Side-chain substitutions in a minibinder against a G39P domain protein

Target sequence: MTHKEMSEIFAVMLLAYPNAEVFKGGIAKLGPTINLWVTCLPEIDFWTGQQAVVKLVRECKFPPTIAEFKEKAEKVQAEVRARIDQAWNYLKLDMDFGKTPEEAVARLSEGTDIRRVIETMGGPSRLIATGERTFGDGTVKTYEYYNYDGFKSAYETIIRQTSALNSGPRKAVGPGMKQIGGKT

Starting binder sequence: MSLEELVELGKARFRRQFGPDASISIRKEGDLYRVTIYDKDGNELVVEYDENSPSFQLFLAIIRNRQ

Structure prediction before any mutation:
Amino acid sequence: MTHKEMSEIFAVMLLAYPNAEVFKGGIAKLGPTINLWVTCLPEIDFWTGQQAVVKLVRECKFPPTIAEFKEKAEKVQAEVRARIDQAWNYLKLDMDFGKTPEEAVARLSEGTDIRRVIETMGGPSRLIATGERTFGDGTVKTYEYYNYDGFKSAYETIIRQTSALNSGPRKAVGPGMKQIGGKT
Amino acid sequence: MSLEELVELGKARFRRQFGPDASISIRKEGDLYRVTIYDKDGNELVVEYDENSPSFQLFLAIIRNRQ
């Protein structure tokens, strides 16, 4: 993330942890600290950092170290991956068992982001993509495959538009994931 | 709560936490909120929040709910 983006996160921490030693040097000392965190955390995007600081402020009495912030941010990244993969597994399982893309999407709960994800992809049919394979004799054959990469990319876009990560997909007629974190 | 009320609440909380010369201002500039934090020595931290930013929502929640 950029210095400007990290400054937004630090403004929250300044207010949340007013007695912290790291803030006692005043604003003049804060700039170098922000630059250090930007340098140390190139793999953490702004949205992930925002989710991490929200969790830390609500869960922790003390301001995080760089390592503690990184650990929380990595948990957010793991939760994003798990949410995408869970939704994908529901869709893939249905399609493996003969459901059309349209039928598989219809079985997911209305309370999920999946409808928006599918709309971003261009409709349920985009869950299946077409590829080509060239054989040793020069023959070119087309094949269909599950478009996980397209689904993941669209889901990551939709997730970045939310203020919270704590709800998951569930099937409309079966057991679903328990919603977590409805306290934010 | 109006922006003006939120700013006054933020000033009172900021002075309580950081001393009488510390302050805060919040100004809406289009789709952005410009937050300026003043320390006791007159240094400024300026941040610009998107109105839908989770960090801004948390910032506002701390101002409203911290005692």
């Amino acid at each position: 993330m950029t210095h400007k983006e990290m400054s937004e996160i630090f403004a929250v921490m300044l207010l949340a942890y007013p007695n912290a030693e790291v803030f006692k040097g005043g604003i003049a000392k804060l700039g170098p600290t922000i630059n250090l965190w930007v340098t140390c955390l190139p793999e953490i995007d702004f949205w992930t950092g925002q989710q991490a600081v929200v969790k830390l402020v609500r869960e922790c009495k003390f301001p995080p170290t760089i390592a503690e912030f990184k650990e929380k941010a990595e948990k957010v990244q793991a939760e994003v991956r798990a949410r995408i993969d869970q939704a994908w597994n529901y869709l893939k399982l249905d399609m493996d068992f003969g459901k059309t893309p349209e039928e598989a999407v219809a079985r997911l709960s209305e309370g999920t982001d999946i409808r928006r994800v599918i709309e971003t992809m261009g409709g349920p049919s985009r869950l299946i993509a077409t590829g080509e394979r060239t054989f040793g004799d020069g023959t070119v054959k087309t094949y269909e495959y599950y478009n996980y990469d397209g689904f993941k990319s669209a889901y990551e876009t939709i997730i970045r538009q939310t203020s919270a990560l704590n709800s998951g997909p569930r099937k409309a007629v079966g057991p679903g994931m328990k919603q977590i974190g409805g306290k934010t | 709560m109006s922006l003006e009320e939120l700013v006054e609440l933020g000033k009172a909380r900021f002075r309580r936490q950081f001393g009488p010369d510390a302050s805060i201002s919040i100004r809406k500039e289009g789709d952005l909120y410009r937050v300026t934090i003043y320390d006791k020595d007159g240094n400024e931290l300026v941040v610009e929040y998107d109105e839908n930013s989770p960090s801004f929502q948390l910032f506002l929640a701390i101002i409203r709910n911290r005692q």

The target is a replicative helicase inhibitor G39P N-terminal domain-containing protein. Its largely helical site has a hydrophobic centre, formed by target A11, V12, L14 and L15 and bordered by target K4, E8, P18, I27 and Q50. The 67-residue binder meets it with two helices and two strands. Every structure and binding outcome here comes from computation rather than experiment.

Each mutant is made from, and compared with, the reference, meaning the best design so far. Residues belong to the binder unless assigned to the target.

1. F14M replaces a ring in the first helix that rests against target L15. It likely makes the design a much tighter binder than the starting sequence, and this mutant becomes the reference. M14 only grazes target L15, so added contact does not explain the gain. A slimmer, flexible side chain may fit more easily here.

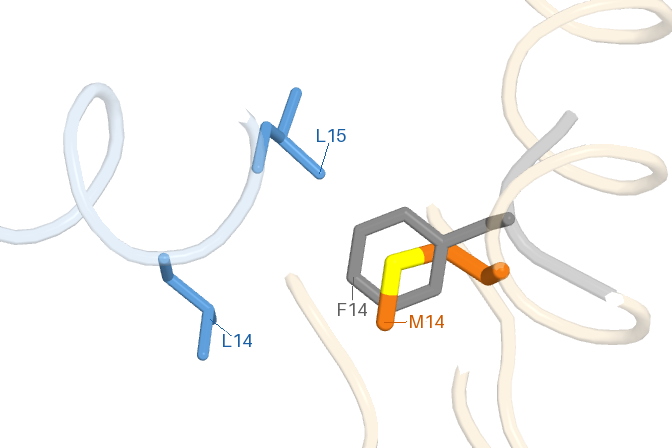
F14M beside target L14 and L15, with the old side chain in gray, the new one in orange and target residues in blue. Dashes in these pictures mark polar contacts in a single prediction; a bond that most other predictions lack is treated as absent in the text.

2. M1I alters a terminus with no stable target contact, and L45I a strand residue lying against target A11 and I27. Once both are in the sequence, affinity is predicted to be far lower, and neither is kept. I45 loses target A11, and N43 loses target I27. Branching nearer the backbone may spoil the strand's fit, although L45I is not tested alone.

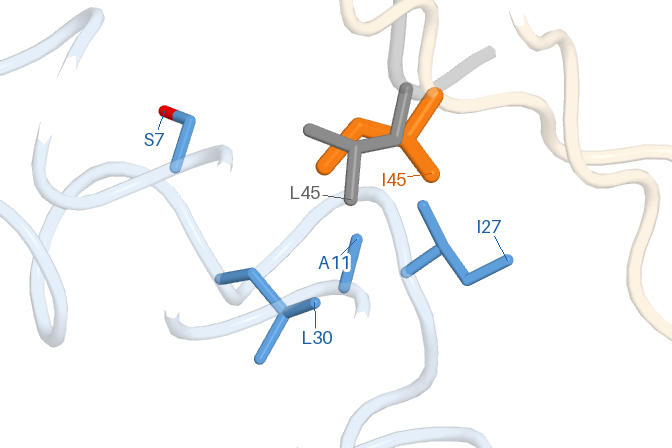
L45I with target S7, A11, I27 and L30.

3. I62L changes a residue of the second helix that touches target L15 and A16. Given this substitution, modelled binding stays about level, and the reference stands. Leucine keeps both contacts, suggesting that either isomer can cover this nonpolar patch. Elsewhere, R13 gains a hydrogen bond to the backbone of target L15.

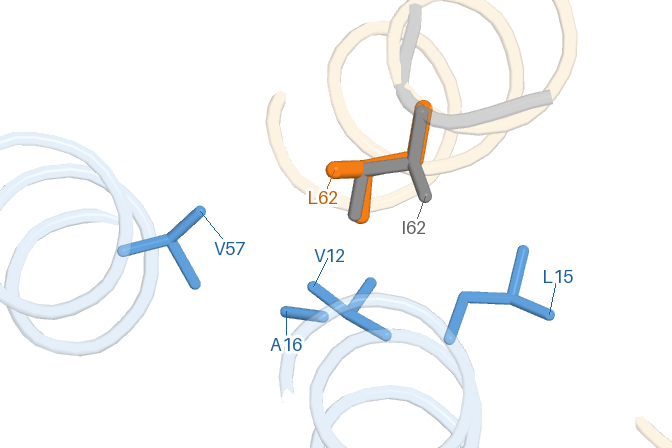
I62L with target V12, L15, A16 and V57.

4. I37L alters a strand residue touching target A11, L14 and I27, while S55L replaces a helical serine hydrogen-bonded to target Q50. Here the pair raises predicted binding and is carried forward. L37 retains only target A11, but L55 nestles among target E8, I9, V12, F46 and Q50. R13 and Q17 gain hydrogen bonds to the target backbone, while S53 loses its bond to target Q50. Burying more nonpolar surface plausibly outweighs the lost bonds, though the two substitutions cannot be separated.

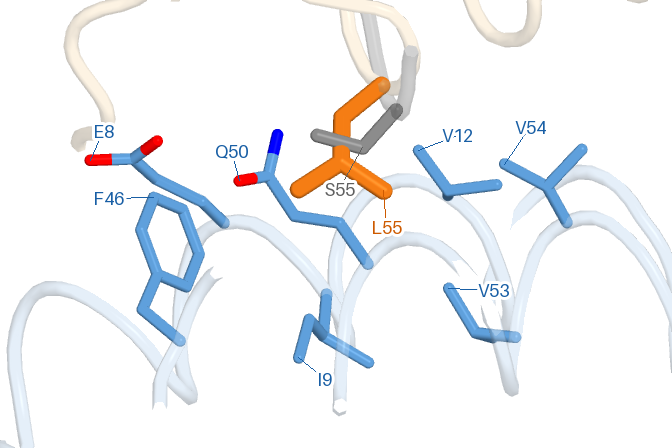
S55L among target E8, I9, V12, F46 and Q50.

5. R13K changes a helical residue bonded to the backbone of target L15, and N43A shortens a strand residue touching target I27 and A28. With the reference as the baseline, computed affinity is about the same, and neither is adopted. Both positions keep their contacts, suggesting that the asparagine amide is dispensable. D39 adds a hydrogen bond to the backbone of target A28.

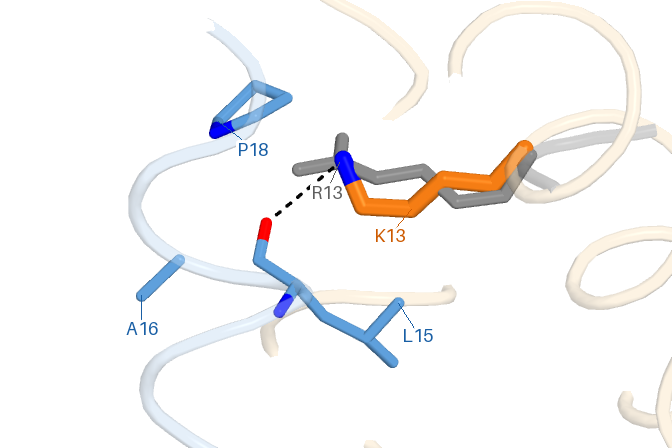
R13K beside target L15, A16 and P18.

6. This mutant combines N43H, against target I27 and A28, E44Q, at the fringe of target I27, and L55I, in the pocket around target I9 and F46. It is likely neither tighter nor looser than the reference, which is retained. H43 and Q44 preserve the old contacts, while I55 trades target E8 and F46 for V53. The pocket appears to accept either aliphatic shape.

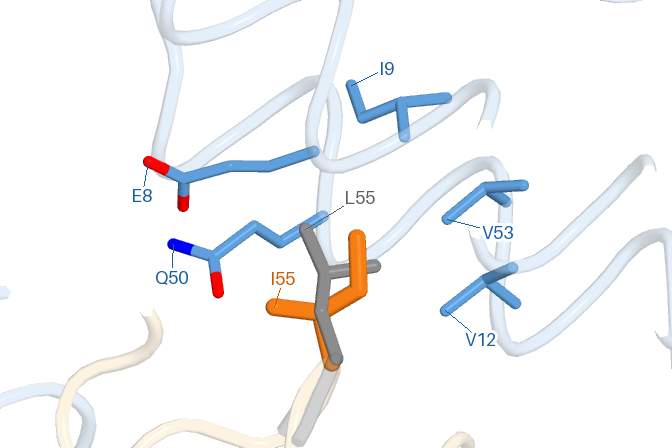
L55I with target E8, I9, V12, Q50 and V53, the old binder superposed on the new pose.

7. R13K now appears alone, replacing the arginine that touches target L15 and bonds to its backbone. With lysine in the sequence, affinity is expected to be essentially unchanged, and arginine stays. K13 preserves both interactions, probably because either long, basic side chain can donate a hydrogen bond to a backbone carbonyl.

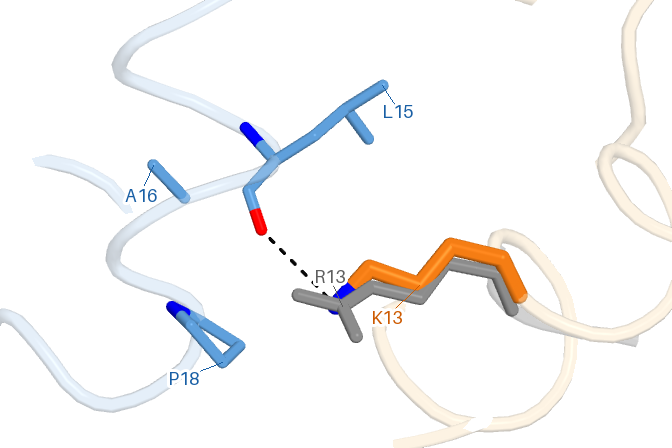
R13K with target L15, A16 and P18.

8. V47E and Y49K replace strand residues that together cover target S7, E8 and A11, with Y49 also bonded to the backbone of target E8. L55R replaces the pocket leucine. Given all three, predicted binding drops sharply, and the mutant is discarded. It cannot be placed reliably on the target, so its contacts are unknown. Burying charges in closely packed positions is a plausible cost.

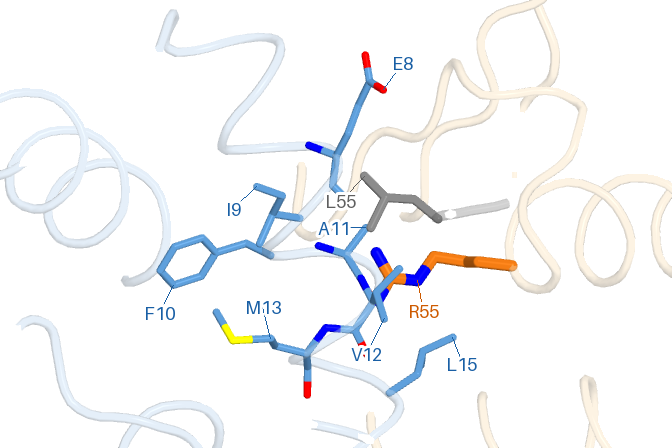
L55R near target E8, I9, V12 and M13, the mutant superposed on the earlier design's pose.

9. M14K, L37F and Y49W change residues that respectively graze target L15, touch target A11 and bond to the backbone of target E8. Here the combination lowers modelled binding and is set aside. K14 finds no lasting partner, F37 adds target L14 and L15, and W49 bonds to target E8 and touches target V12. R13 and Q17 lose their bonds to the target backbone, suggesting that the added bulk or charge unsettles the first helix.

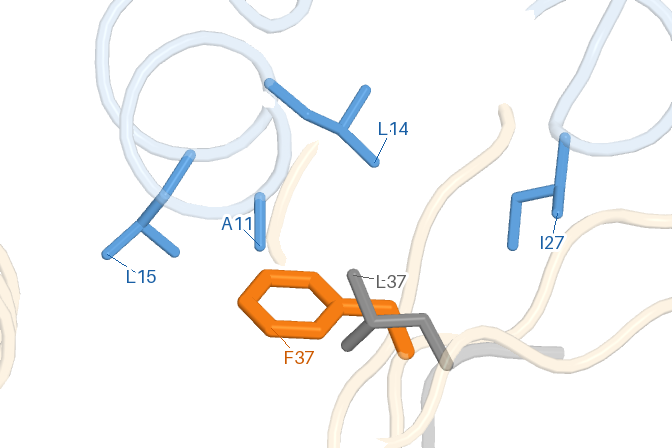
L37F with target A11, L14, L15 and I27.

10. Q17D alters a helical residue that touches target P18 and bonds to the backbone of target L14. It comes with two loop substitutions, S53G, where serine skims target Q50, and Q67I, at the free terminus. Against the reference, the three raise predicted affinity and are carried forward. D17 keeps target P18 but loses the bond, G53 has no stable contact, and I67 brushes target V57. F18, L37 and I62 gain target P18, L15 and V12 respectively, while L55 and F59 lose target V12. Subtle repacking may contribute, but the contacts offer no clear explanation.

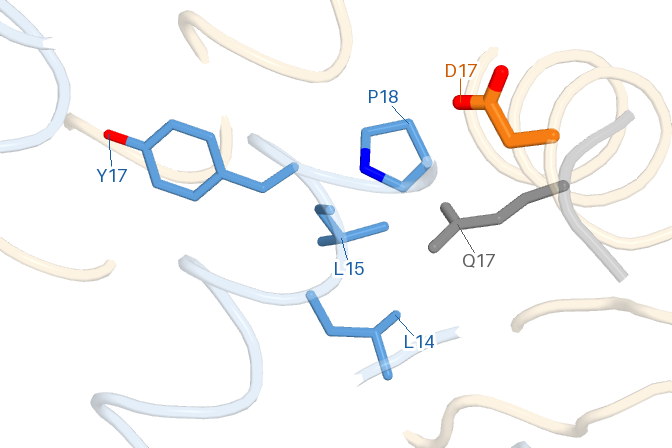
Q17D beside target L14, L15, Y17 and P18.

11. E44D shortens a strand residue that scarcely reaches target I27. It likely leaves the binder about as tight as the reference, and is not kept. D44 makes the same marginal contact, so the length of this acid appears to matter little.

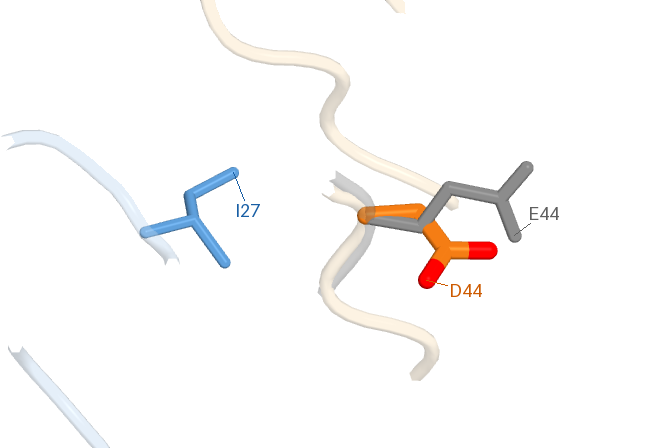
E44D beside target I27.

12. F18L removes a ring from target L14 and P18, E48D shortens the salt-bridge partner of target K4, and F59Y adds a hydroxyl to the ring on target L15. Once these are in the sequence, computed affinity is far lower, and the reference stands. No dependable binding arrangement emerges. Lost packing, a strained salt bridge or a buried hydroxyl could each contribute.

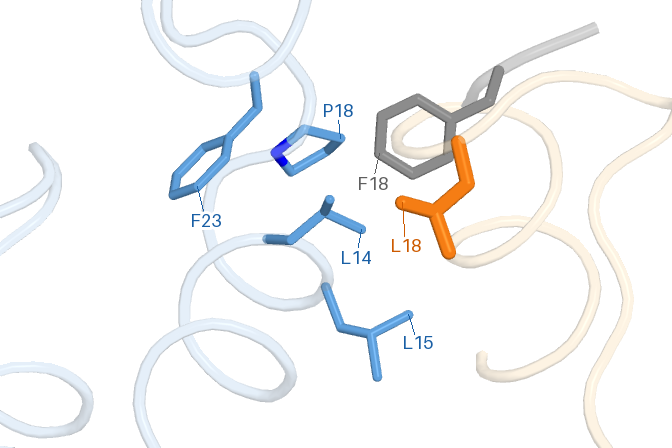
F18L near target L14, L15, P18 and F23, the mutant superposed on the earlier design's pose.

13. E48D again shortens the partner of target K4, now with L55F in the pocket at target I9 and F46, and F59I over target L15. Predicted binding falls steeply, and none is retained. The binder's placement is too uncertain to assign contacts. A ring may overfill the pocket, but the shorter side chains at 48 and 59 could equally be responsible.

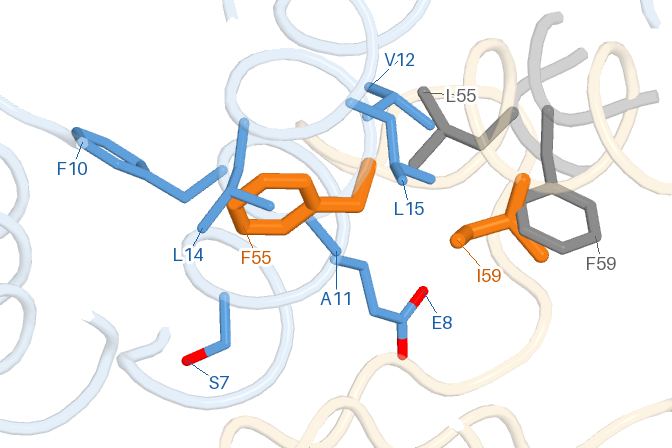
L55F and F59I near target E8, A11, V12 and L15, the mutant superposed on the earlier design's pose.

14. D39L replaces a strand residue bonded to the backbone of target I27. In the second helix, L58W enlarges a residue touching target V12, V54 and V57, and I63M changes one touching target L15. Here the set greatly lowers expected binding and is rejected. The binder shifts: L39 lies on target L14 without the old bond, W58 meets target V54, R58, G168 and P169, and M63 hardly reaches target L15. The bulky indole and the missing hydrogen bond may both displace it.

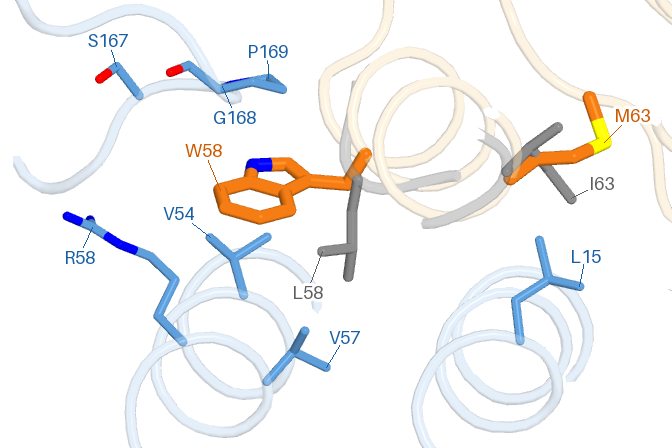
L58W and I63M with target L15, V54, V57, R58, G168 and P169.

15. V47T puts a hydroxyl where valine covers target S7, E8 and A11. P54L replaces a helical proline against target Q50 and S163, and F59L removes the ring on target L15. With the reference as the baseline, modelled affinity is much lower, and the mutant is dropped. No trustworthy complex is obtained. Added polarity, altered helix geometry and reduced packing are all possible causes.

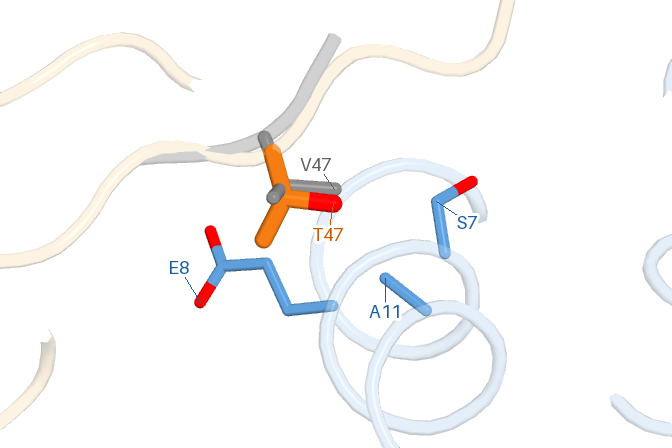
V47T near target S7, E8 and A11, the mutant superposed on the earlier design's pose.

16. N43Y changes the residue against target I27 and A28, I62M the one covering target V12, L15 and A16, and I67M the terminus brushing target V57. Together they likely make the binder neither tighter nor looser, and the reference remains. Y43 and M62 keep their partners, while M67 has no persistent contact. L55 regains target V12 as L37 and I63 lose target L15, changes that may offset one another.

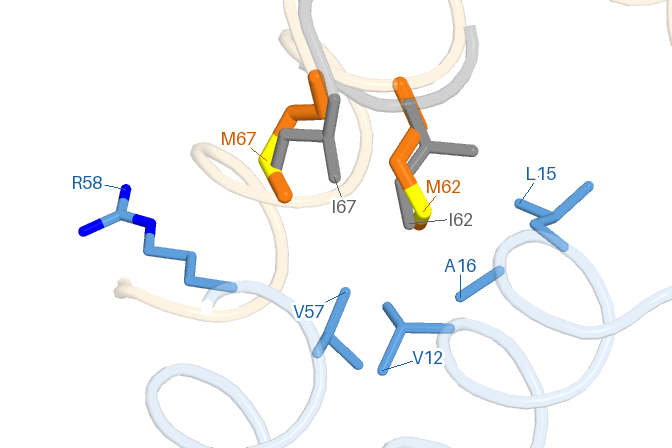
I62M and I67M with target V12, L15, A16, V57 and R58.

17. F18Y adds a hydroxyl to the ring in the first helix that lies on target L14 and P18. With tyrosine in place, affinity is predicted to be about unchanged, and phenylalanine is kept. Y18 retains both contacts, reaches target F23 and bonds to the backbone of target L14. The new bond may merely repay the cost of stripping water from the hydroxyl.

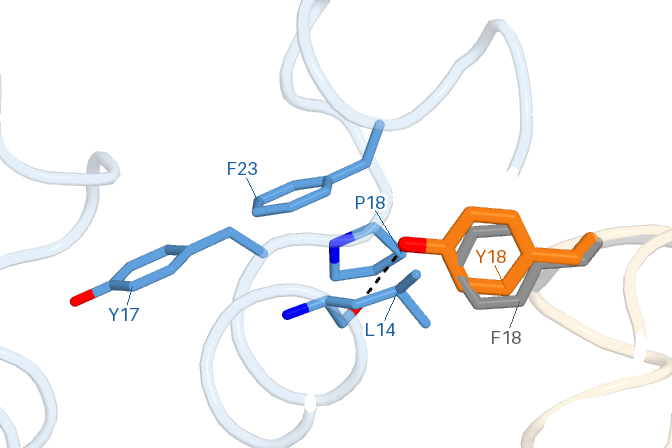
F18Y with target L14, Y17, P18 and F23.

The best design overall is mutant 10, which carries F14M, Q17D, I37L, S53G, S55L and Q67I. Its interface is modelled with confidence, and it is predicted to bind far more tightly than the starting design.

Final binder sequence: MSLEELVELGKARMRRDFGPDASISIRKEGDLYRVTLYDKDGNELVVEYDENGPLFQLFLAIIRNRI

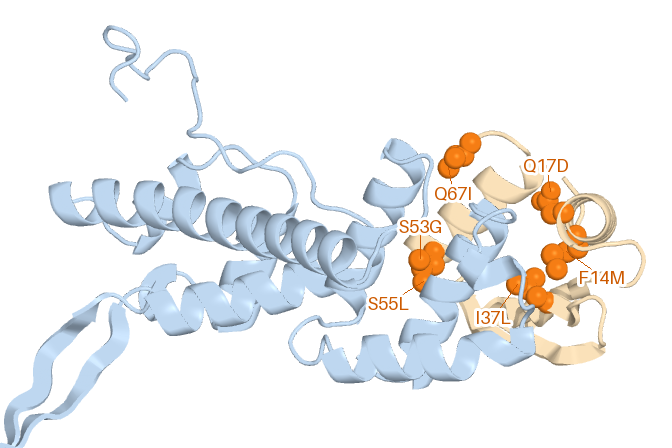
The final complex, with the target in pale blue, the binder in pale orange and side chains that differ from the start as orange spheres.

The predictions favor a closely fitted hydrophobic face. L37, L45 and V47 cover target A11, while L58, F59, I62 and I63 cover the patch around target V12 and L15. Position 55 suits leucine or isoleucine near target I9 and Q50, and position 18 suits phenylalanine or tyrosine over target L14 and P18. At position 14, methionine in place of phenylalanine is the only predicted gain traced to a single substitution. Around this face, R13, D39 and Y49 hydrogen-bond to the target backbone, and E48 pairs with target K4. Position 13 also accepts lysine, 62 accepts leucine or methionine, and 43 and 44 tolerate several side chains.

The evidence on what to avoid comes from combined substitutions and is less specific. The predictions disfavor charging positions 47, 49 and 55 together, and they disfavor mutants with isoleucine at 45, a polar residue at 47, or an aromatic ring at 37, 55 or 58. Every mutant lacking F59 is also predicted to bind far more weakly. They therefore favor keeping that phenylalanine, surrounding it with medium-sized aliphatic side chains, and preserving the polar contacts at the rim.